The target is a bacterial SnoaL-like domain protein.

Target sequence: MNDSDRKQIETLYGRMYKALIEKDSAVLDEVYADNFVLVHMTGLHQSKPVYIRAIMDGTLNYYKAEVQQLDCQVKDSEATFVGRSRVEAAVFGGGRHTWPLQLSFRLRKENGEWKFVHAEASTY

Starting nanobody, numbered sequentially rather than by an antibody scheme: EVQLVESGGGLVQPGGSLTLSCAASGFTSSSYWMAWYRQAPGKKRELVAYINSSGRTYYMDSVKGRFTISRDNAKNSVYLQMNSLRAEDTAVYYCAKFVIIKVGGDTTGRYYWGQGTLVTVSS

In silico complex, binder last:
């Protein structure tokens, strides 16, 4: 029965966007596993400390996220999760723009808590 | 010295077409994420279209079906074919290139921008 795990992961996705928007580094540190990597749609790979630093120093700015579609598959202590949201952001000196942003996640449950281990960004 | 040089802007009537070109020089990488942005008077610069290293494209909603981005890797160039132009497409169009760089041992990214080319759609 994966319903509880699915709801926990969906909540984690929402917490992530709130922390991105508010630049809450403590929550970002909590939601991402220590070995987390984000692959930007440009092909840039960012480790957890690099990604959080880029958010905190204003290289990456998030203003709004509106969830459109979620898909979650849980197997034991691992999961895949695809979130499609309309995300207003300004990144790497680009203009402020609303992206049809897909994040394809891999997650692992660590000490009873789900964490994002890998994310790949694309447009839908 | 790296450069992005746009060309092809001008005055065109509504319903007309233009092709914008952007030539990249001085970059050491042949892999490109390249984009067109535009800025209308009194408005913020907005993303119009991009093409990534694998050839995947994106278009803002208001230009889908009218604009086509393409790339010629041999010429280090990206193009924007603009058809069915409307008054609302009037703007300075900027070419942008995203380059992966290292800063203090960290891998990050940087946008490079061209000088812009003016497109005016007016009867």
């Amino acid at each position: 029965m994966n319903d509880s795990d699915r709801k926990q992961i969906e909540t984690l996705y929402g917490r992530m966007y709130k922390a991105l928007i508010e630049k809450d580094s403590a929550v970002l540190d909590e939601v991402y596993a220590d070995n987390f990597v984000l692959v930007h749609m440009t092909g840039l790979h960012q480790s957890k400390p690099v990604y959080i630093r880029a958010i905190m120093d204003g290289t990456l700015n998030y203003y709004k996220a509106e969830v459109q579609q979620l898909d979650c598959q849980v197997k034991d202590s691992e999961a895949t999760f695809v979130g499609r949201s309309r995300v207003e952001a300004a990144v790497f000196g680009g203009g402020r723009h609303t992206w049809p942003l897909q994040l394809s996640f891999r997650l692992r449950k660590e000490n009873g808590e789900w964490k994002f281990v890998h994310a790949e960004a694309s447009t839908y | 010295e790296v450069q992005l040089v746009e060309s092809g802007g001008g005055l065109v009537q509504p319903g007309g077409s233009l092709t914008l070109s952007c030539a990249a020089s001085g970059f050491t990488s042949s892999s490109y994420w390249m984009a067109w942005y535009r800025q209308a008077p009194g408005k913020k610069r907005e993303l119009v279209a991009y093409i990534n290293s694998s050839g995947r494209t994106y278009y803002m909603d208001s230009v889908k079906g009218r604009f086509t981005i393409s790339r010629d890797n041999a010429k280090n160039s990206v193009y924007l074919q603009m058809n069915s132009l409307r008054a609302e497409d009037t703007a300075v169009y900027y070419c942008a290139k995203f380059v992966i760089i290292k800063v203090g041992g960290d891998t990050t990214g940087r946008y490079y921008w061209g000088q812009g080319t003016l497109v005016t759609v007016s009867s």

Nothing here is measured: all structures and effects on binding are computed predictions.

## Mutant 1

In this model, p.Tyr50Met/p.Tyr111Phe appears to leave the nanobody worse at binding the target. Binder Tyr50, in CDR2, contacts target Met41, Trp99 and Thr123 and hydrogen-bonds to Thr123, whereas methionine meets Thr42 and Phe92. In CDR3, residue 111 exchanges target Phe92 and Gly94 for glancing contact with Met41 and Thr42. The pose shifts, separating binder Phe98 from target Leu44 and binder Trp113 from target Gly94. Neither mutation can be blamed individually, and the starting design remains the incumbent.

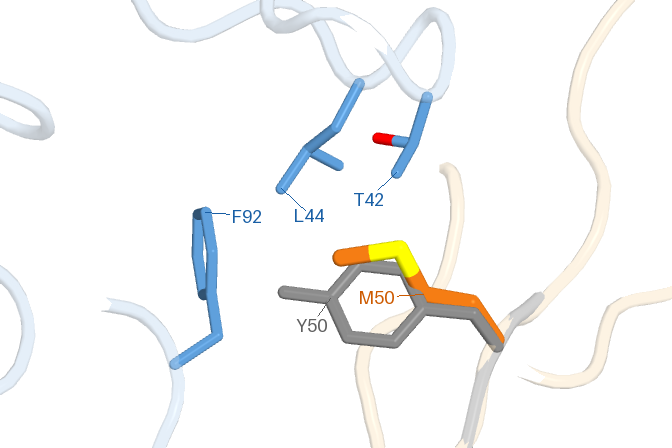
The p.Tyr50Met site, with the old binder superposed on the new pose, shows the old side chain in gray, the new in orange and target Thr42, Leu44 and Phe92 in blue. Here and below, any dashes link polar atoms that lie close in one sampled model; the text goes by what most predictions agree on, which may be fewer bonds.

## Mutant 2

The prediction for p.Lys102Tyr is a probable loss in affinity. Binder Lys102, in CDR3, has no stable target contact, yet the mutant cannot be placed reliably. The contacts do not explain this result.

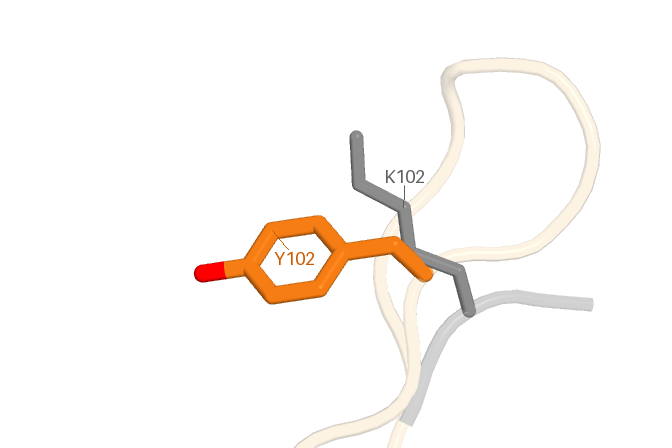
The p.Lys102Tyr site has no target residue near enough to draw.

## Mutant 3

Following p.Phe98Tyr, the nanobody is predicted to bind far more weakly. Binder Phe98, in CDR3, lies against target Thr42, Leu44 and Phe92, and tyrosine yields no dependable pose. This largely nonpolar patch may lack the room or a hydrogen-bonding partner for the added hydroxyl.

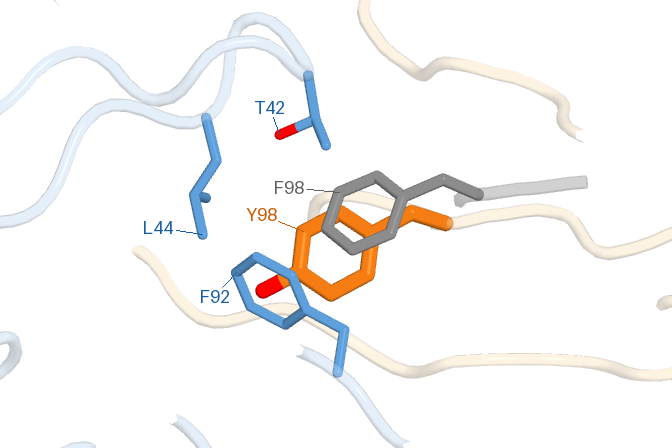
Mutation p.Phe98Tyr is shown with target Thr42, Leu44 and Phe92.

## Mutant 4

By the model's reckoning, p.Phe98Met is a much weaker binder than the incumbent. Methionine is hydrophobic but flexible, and the binding mode again becomes uncertain. Together with the tyrosine result, this suggests that the patch around target Phe92 prefers a flat, wholly nonpolar ring.

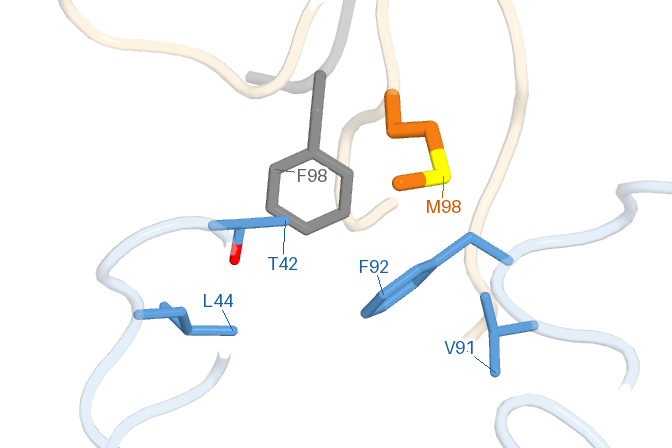
Mutation p.Phe98Met is shown with target Thr42, Leu44, Val91 and Phe92.

## Mutant 5

Against the target, p.Asp106Leu is expected to perform far worse than the incumbent. Binder Asp106, in CDR3, touches Val50 and forms a salt bridge with Arg53, both in a helical part of the target. Leucine gives no credible placement, plausibly because it cannot pair with the arginine's charge.

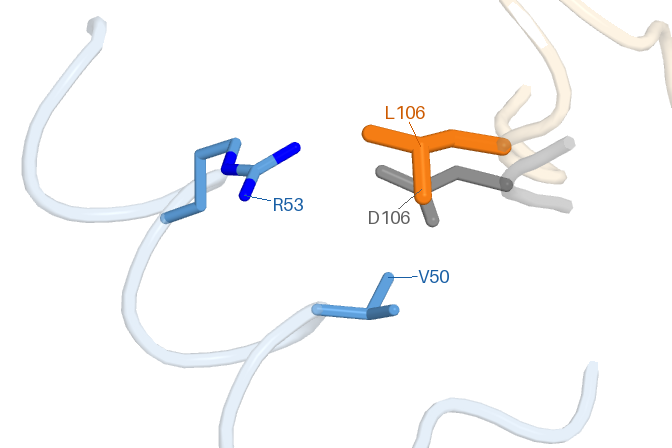
Target Val50 and Arg53 are drawn beside p.Asp106Leu.

## Mutant 6

The computed effect of p.Arg56Gln is to improve binding over the incumbent. Binder Arg56, in CDR2, only grazes target Ser122, and glutamine makes no lasting contact. Removing a peripheral positive charge may help, although no new interaction accounts for the gain. Gln56 is carried forward.

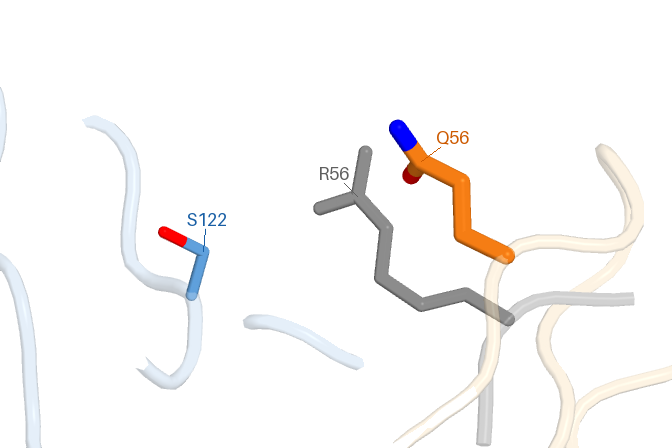
Target Ser122 is drawn beside p.Arg56Gln.

## Mutant 7

In this model, p.Ser54Ala appears to make the nanobody better at binding. Neither residue at this CDR2 position contacts the target consistently, but nearby binder Tyr58 gains contact with target His97. The benefit may therefore be indirect, through the conformation of the loop. Ala54 joins the incumbent.

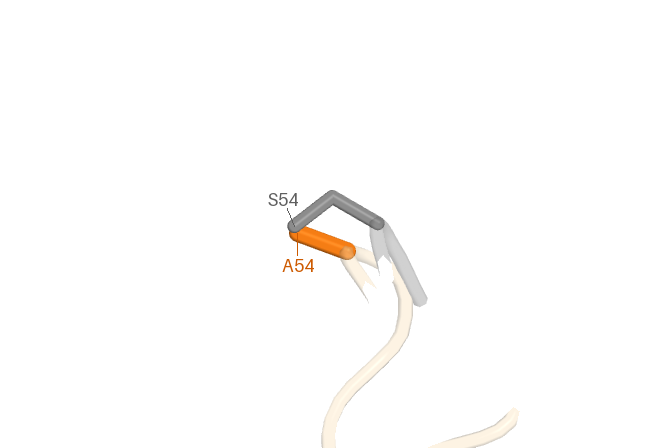
The p.Ser54Ala site is shown, with no target residue within drawing range.

## Mutant 8

For p.Ile100Gly, the model points to a large loss in affinity. Binder Ile100, in CDR3, rests against Leu44 on a target strand, and the glycine mutant has no well-defined pose. Glycine removes the hydrophobic side chain and frees the backbone, and either change could contribute.

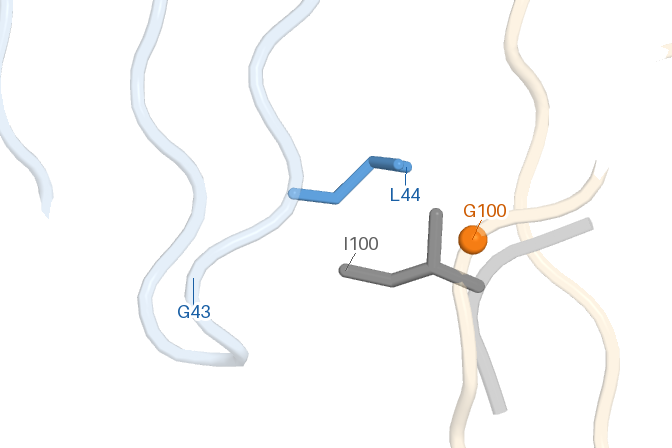
Mutation p.Ile100Gly is shown with target Gly43 and Leu44.

## Mutant 9

Following p.Trp33Phe/p.Thr107Pro, the nanobody is predicted to bind more strongly. In the incumbent, CDR1 Trp33 touches target Thr42 and hydrogen-bonds to the Met41 backbone; phenylalanine loses that bond but fits against both residues. In CDR3, residue 107 trades target Leu44 for Val50 while keeping its backbone hydrogen bond to target Gln46. Proline may stiffen the loop in a useful shape, but the two contributions cannot be separated. Both mutations are retained.

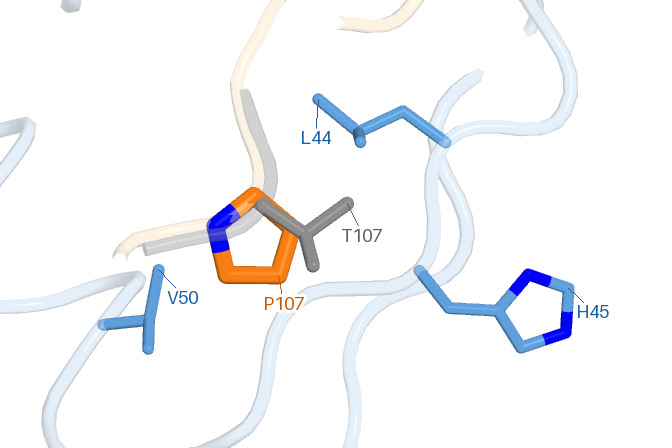
Mutation p.Thr107Pro is shown with target Leu44, His45 and Val50.

## Mutant 10

By the model's reckoning, p.Thr108Asn is a weaker binder than the incumbent. Both residues at this CDR3 position just brush target Leu44, Gln46, Thr59 and Phe92. Binder Tyr111 gains a backbone-to-backbone hydrogen bond with target Phe92, but binder Tyr50 loses contact with target Trp99, and binder Tyr58 its hydrogen bond to target His97. These CDR2 losses may outweigh the gain.

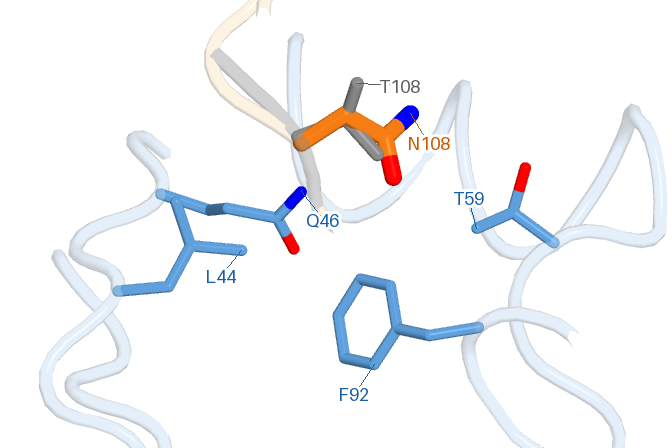
Target Leu44, Gln46, Thr59 and Phe92 are drawn with p.Thr108Asn.

## Mutant 11

Against the target, p.Gly109Thr is computed to perform much worse than the incumbent. Binder Gly109, in CDR3, lies just within reach of target Leu44 and Phe92, and threonine leaves the pose unresolved. A branched side chain may crowd this space or disfavor a backbone conformation open to glycine.

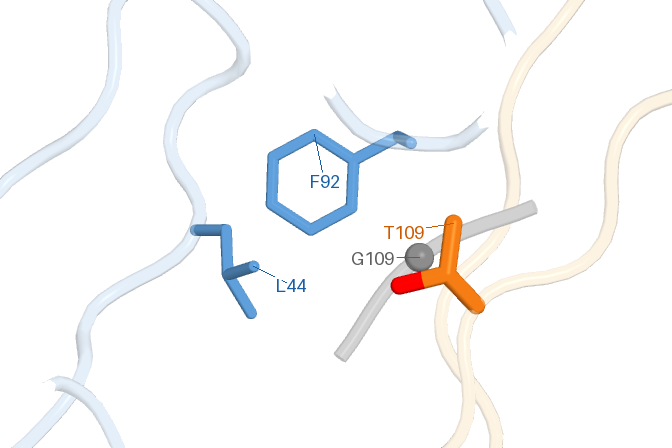
Mutant p.Gly109Thr is superposed on the earlier design's pose, with target Leu44 and Phe92.

## Mutant 12

The modelled effect of p.Ile100Val is to reduce binding sharply relative to the incumbent. Valine still reaches target Leu44, so the contacts alone do not explain the size of the loss. Since glycine also fares badly here, the full bulk of isoleucine may be needed for a close fit.

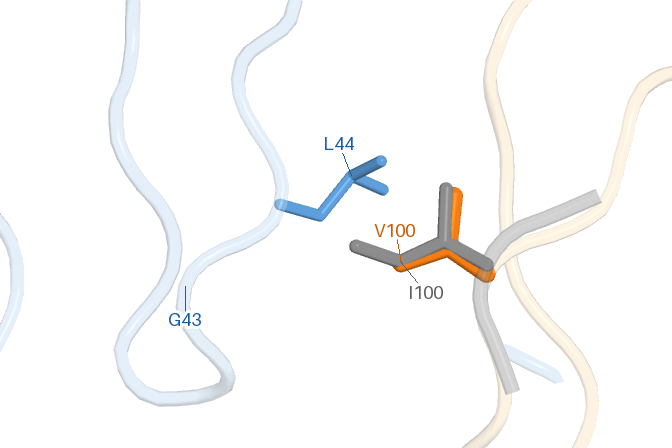
Mutation p.Ile100Val is shown with target Gly43 and Leu44.

## Mutant 13

In this model, p.Tyr58Ser appears to leave the nanobody far worse at binding. Binder Tyr58 spans target His97, Pro100 and Thr123 and hydrogen-bonds to His97, whereas serine contacts only Trp99. Serine keeps a hydroxyl, but presumably lacks the reach and broad surface that the ring provides.

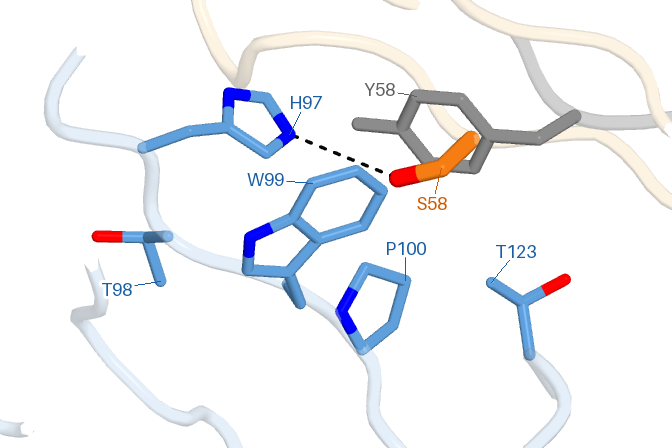
Target His97, Thr98, Trp99, Pro100 and Thr123 are drawn with p.Tyr58Ser.

## Mutant 14

The prediction for p.Tyr32Asn is a probable gain in affinity. Binder Tyr32, in CDR1, makes marginal contact with target Thr42, and asparagine has no persistent partner. The ring seems dispensable, although the contacts do not show why replacing it helps. Asn32 enters the incumbent.

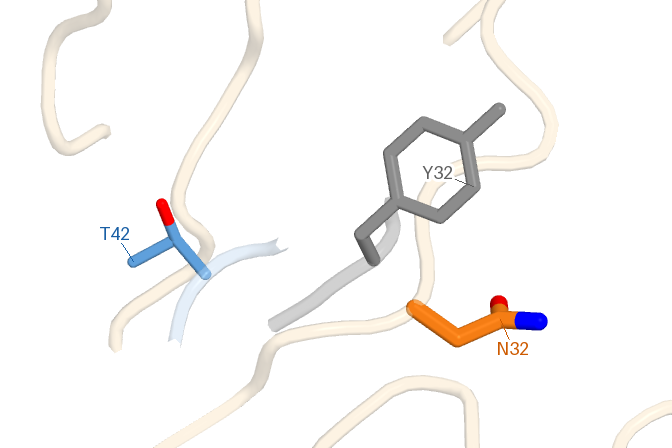
Target Thr42 is drawn beside p.Tyr32Asn.

## Mutant 15

Following p.Thr108Ile, the nanobody is expected to bind far more weakly. Isoleucine does not sustain threonine's light contacts, and the binder repositions. Binder Tyr58 leaves target Trp99, binder Asp106 leaves target Val50, and the binder's Pro107 backbone loses its hydrogen bond to target Gln46. Isoleucine preserves threonine's branching, which points to the added bulk or missing hydroxyl as a possible cause.

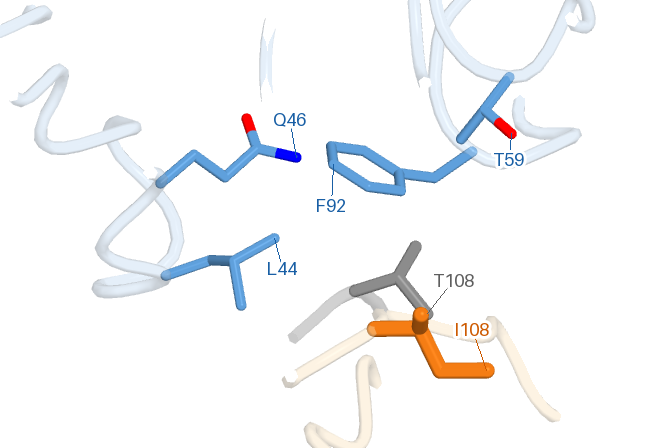
Mutation p.Thr108Ile is shown with target Leu44, Gln46, Thr59 and Phe92.

## Mutant 16

By the model's reckoning, p.Thr108Phe is a far weaker binder than the incumbent. Of threonine's target neighbors, phenylalanine skims only Leu44. Binder Ile100 and Pro107 gain contact with target Gly43 and Leu44, respectively. However, the salt bridge to target Arg53 disappears, as do the hydrogen bonds from binder Pro107 to target Gln46 and from framework Tyr37 to the target's Gly94 backbone. All three replacements suggest that small, polar threonine helps position CDR3, with asparagine the least disruptive substitute.

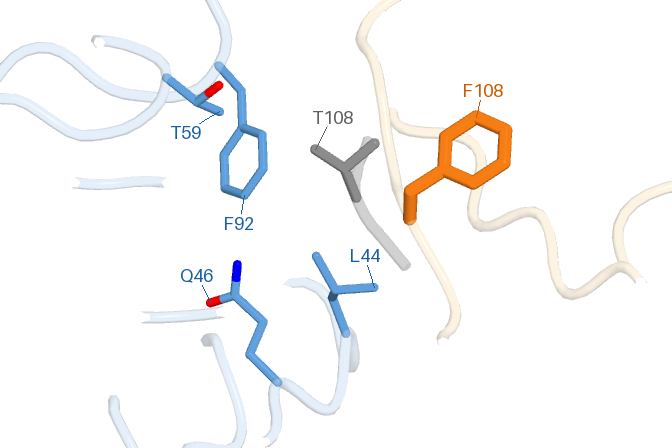
Target Leu44, Gln46, Thr59 and Phe92 are drawn with p.Thr108Phe.

## Mutant 17

Against the target, p.Asp106Glu is predicted to perform far worse than the incumbent. Glutamate keeps both the contact with target Val50 and the salt bridge with Arg53, but binder Pro107 loses its hydrogen bond to target Gln46 and its own contact with Val50. The extra methylene may displace the loop. Taken with the leucine result, this implies that length matters as well as charge.

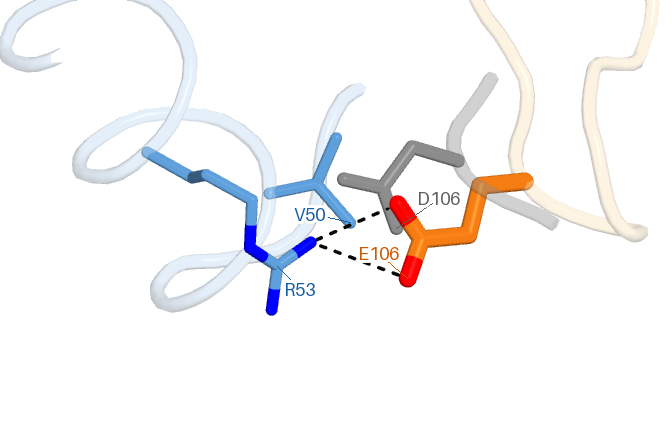
Mutation p.Asp106Glu is shown with target Val50 and Arg53.

## What the predictions favor

The best design is mutant 14, which carries p.Tyr32Asn/p.Trp33Phe/p.Ser54Ala/p.Arg56Gln/p.Thr107Pro. It has a confidently modelled interface and is predicted to bind far better than the starting nanobody.

Final sequence: EVQLVESGGGLVQPGGSLTLSCAASGFTSSSNFMAWYRQAPGKKRELVAYINSAGQTYYMDSVKGRFTISRDNAKNSVYLQMNSLRAEDTAVYYCAKFVIIKVGGDPTGRYYWGQGTLVTVSS

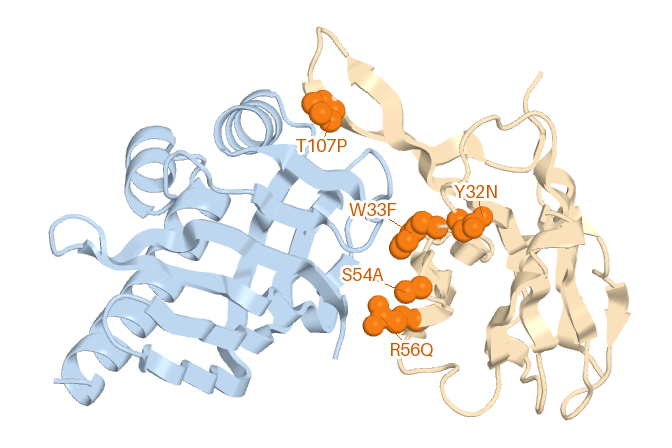
The final complex shows the target in pale blue and the binder in pale orange, with side chains that differ from the start as orange spheres.

In CDR3, the predictions favor closely fitted hydrophobic side chains: phenylalanine at 98 against target Thr42, Leu44 and Phe92, and isoleucine at 100 against Leu44. They also favor a short acid at 106 facing target Arg53, threonine at 108, glycine at 109, and a backbone at 107 that hydrogen-bonds to target Gln46. In CDR2, tyrosine at 58 supplies both a hydrogen bond and a broad ring for the target surface formed by His97, Trp99, Pro100 and Thr123.

Binder Phe33, Tyr50, Pro107 and Tyr111 also line the interface, although the evidence for them comes from paired mutations. Framework Tyr37 and Leu47 add contacts whose importance is untested.

The gains from single mutations come from smaller side chains at binder positions 32, 54 and 56, which have little or no target contact. The predictions disfavor trimming binder residues 58 or 100 and enlarging 108 or 109. Even conservative exchanges at 98, 100 and 106 carry large predicted costs.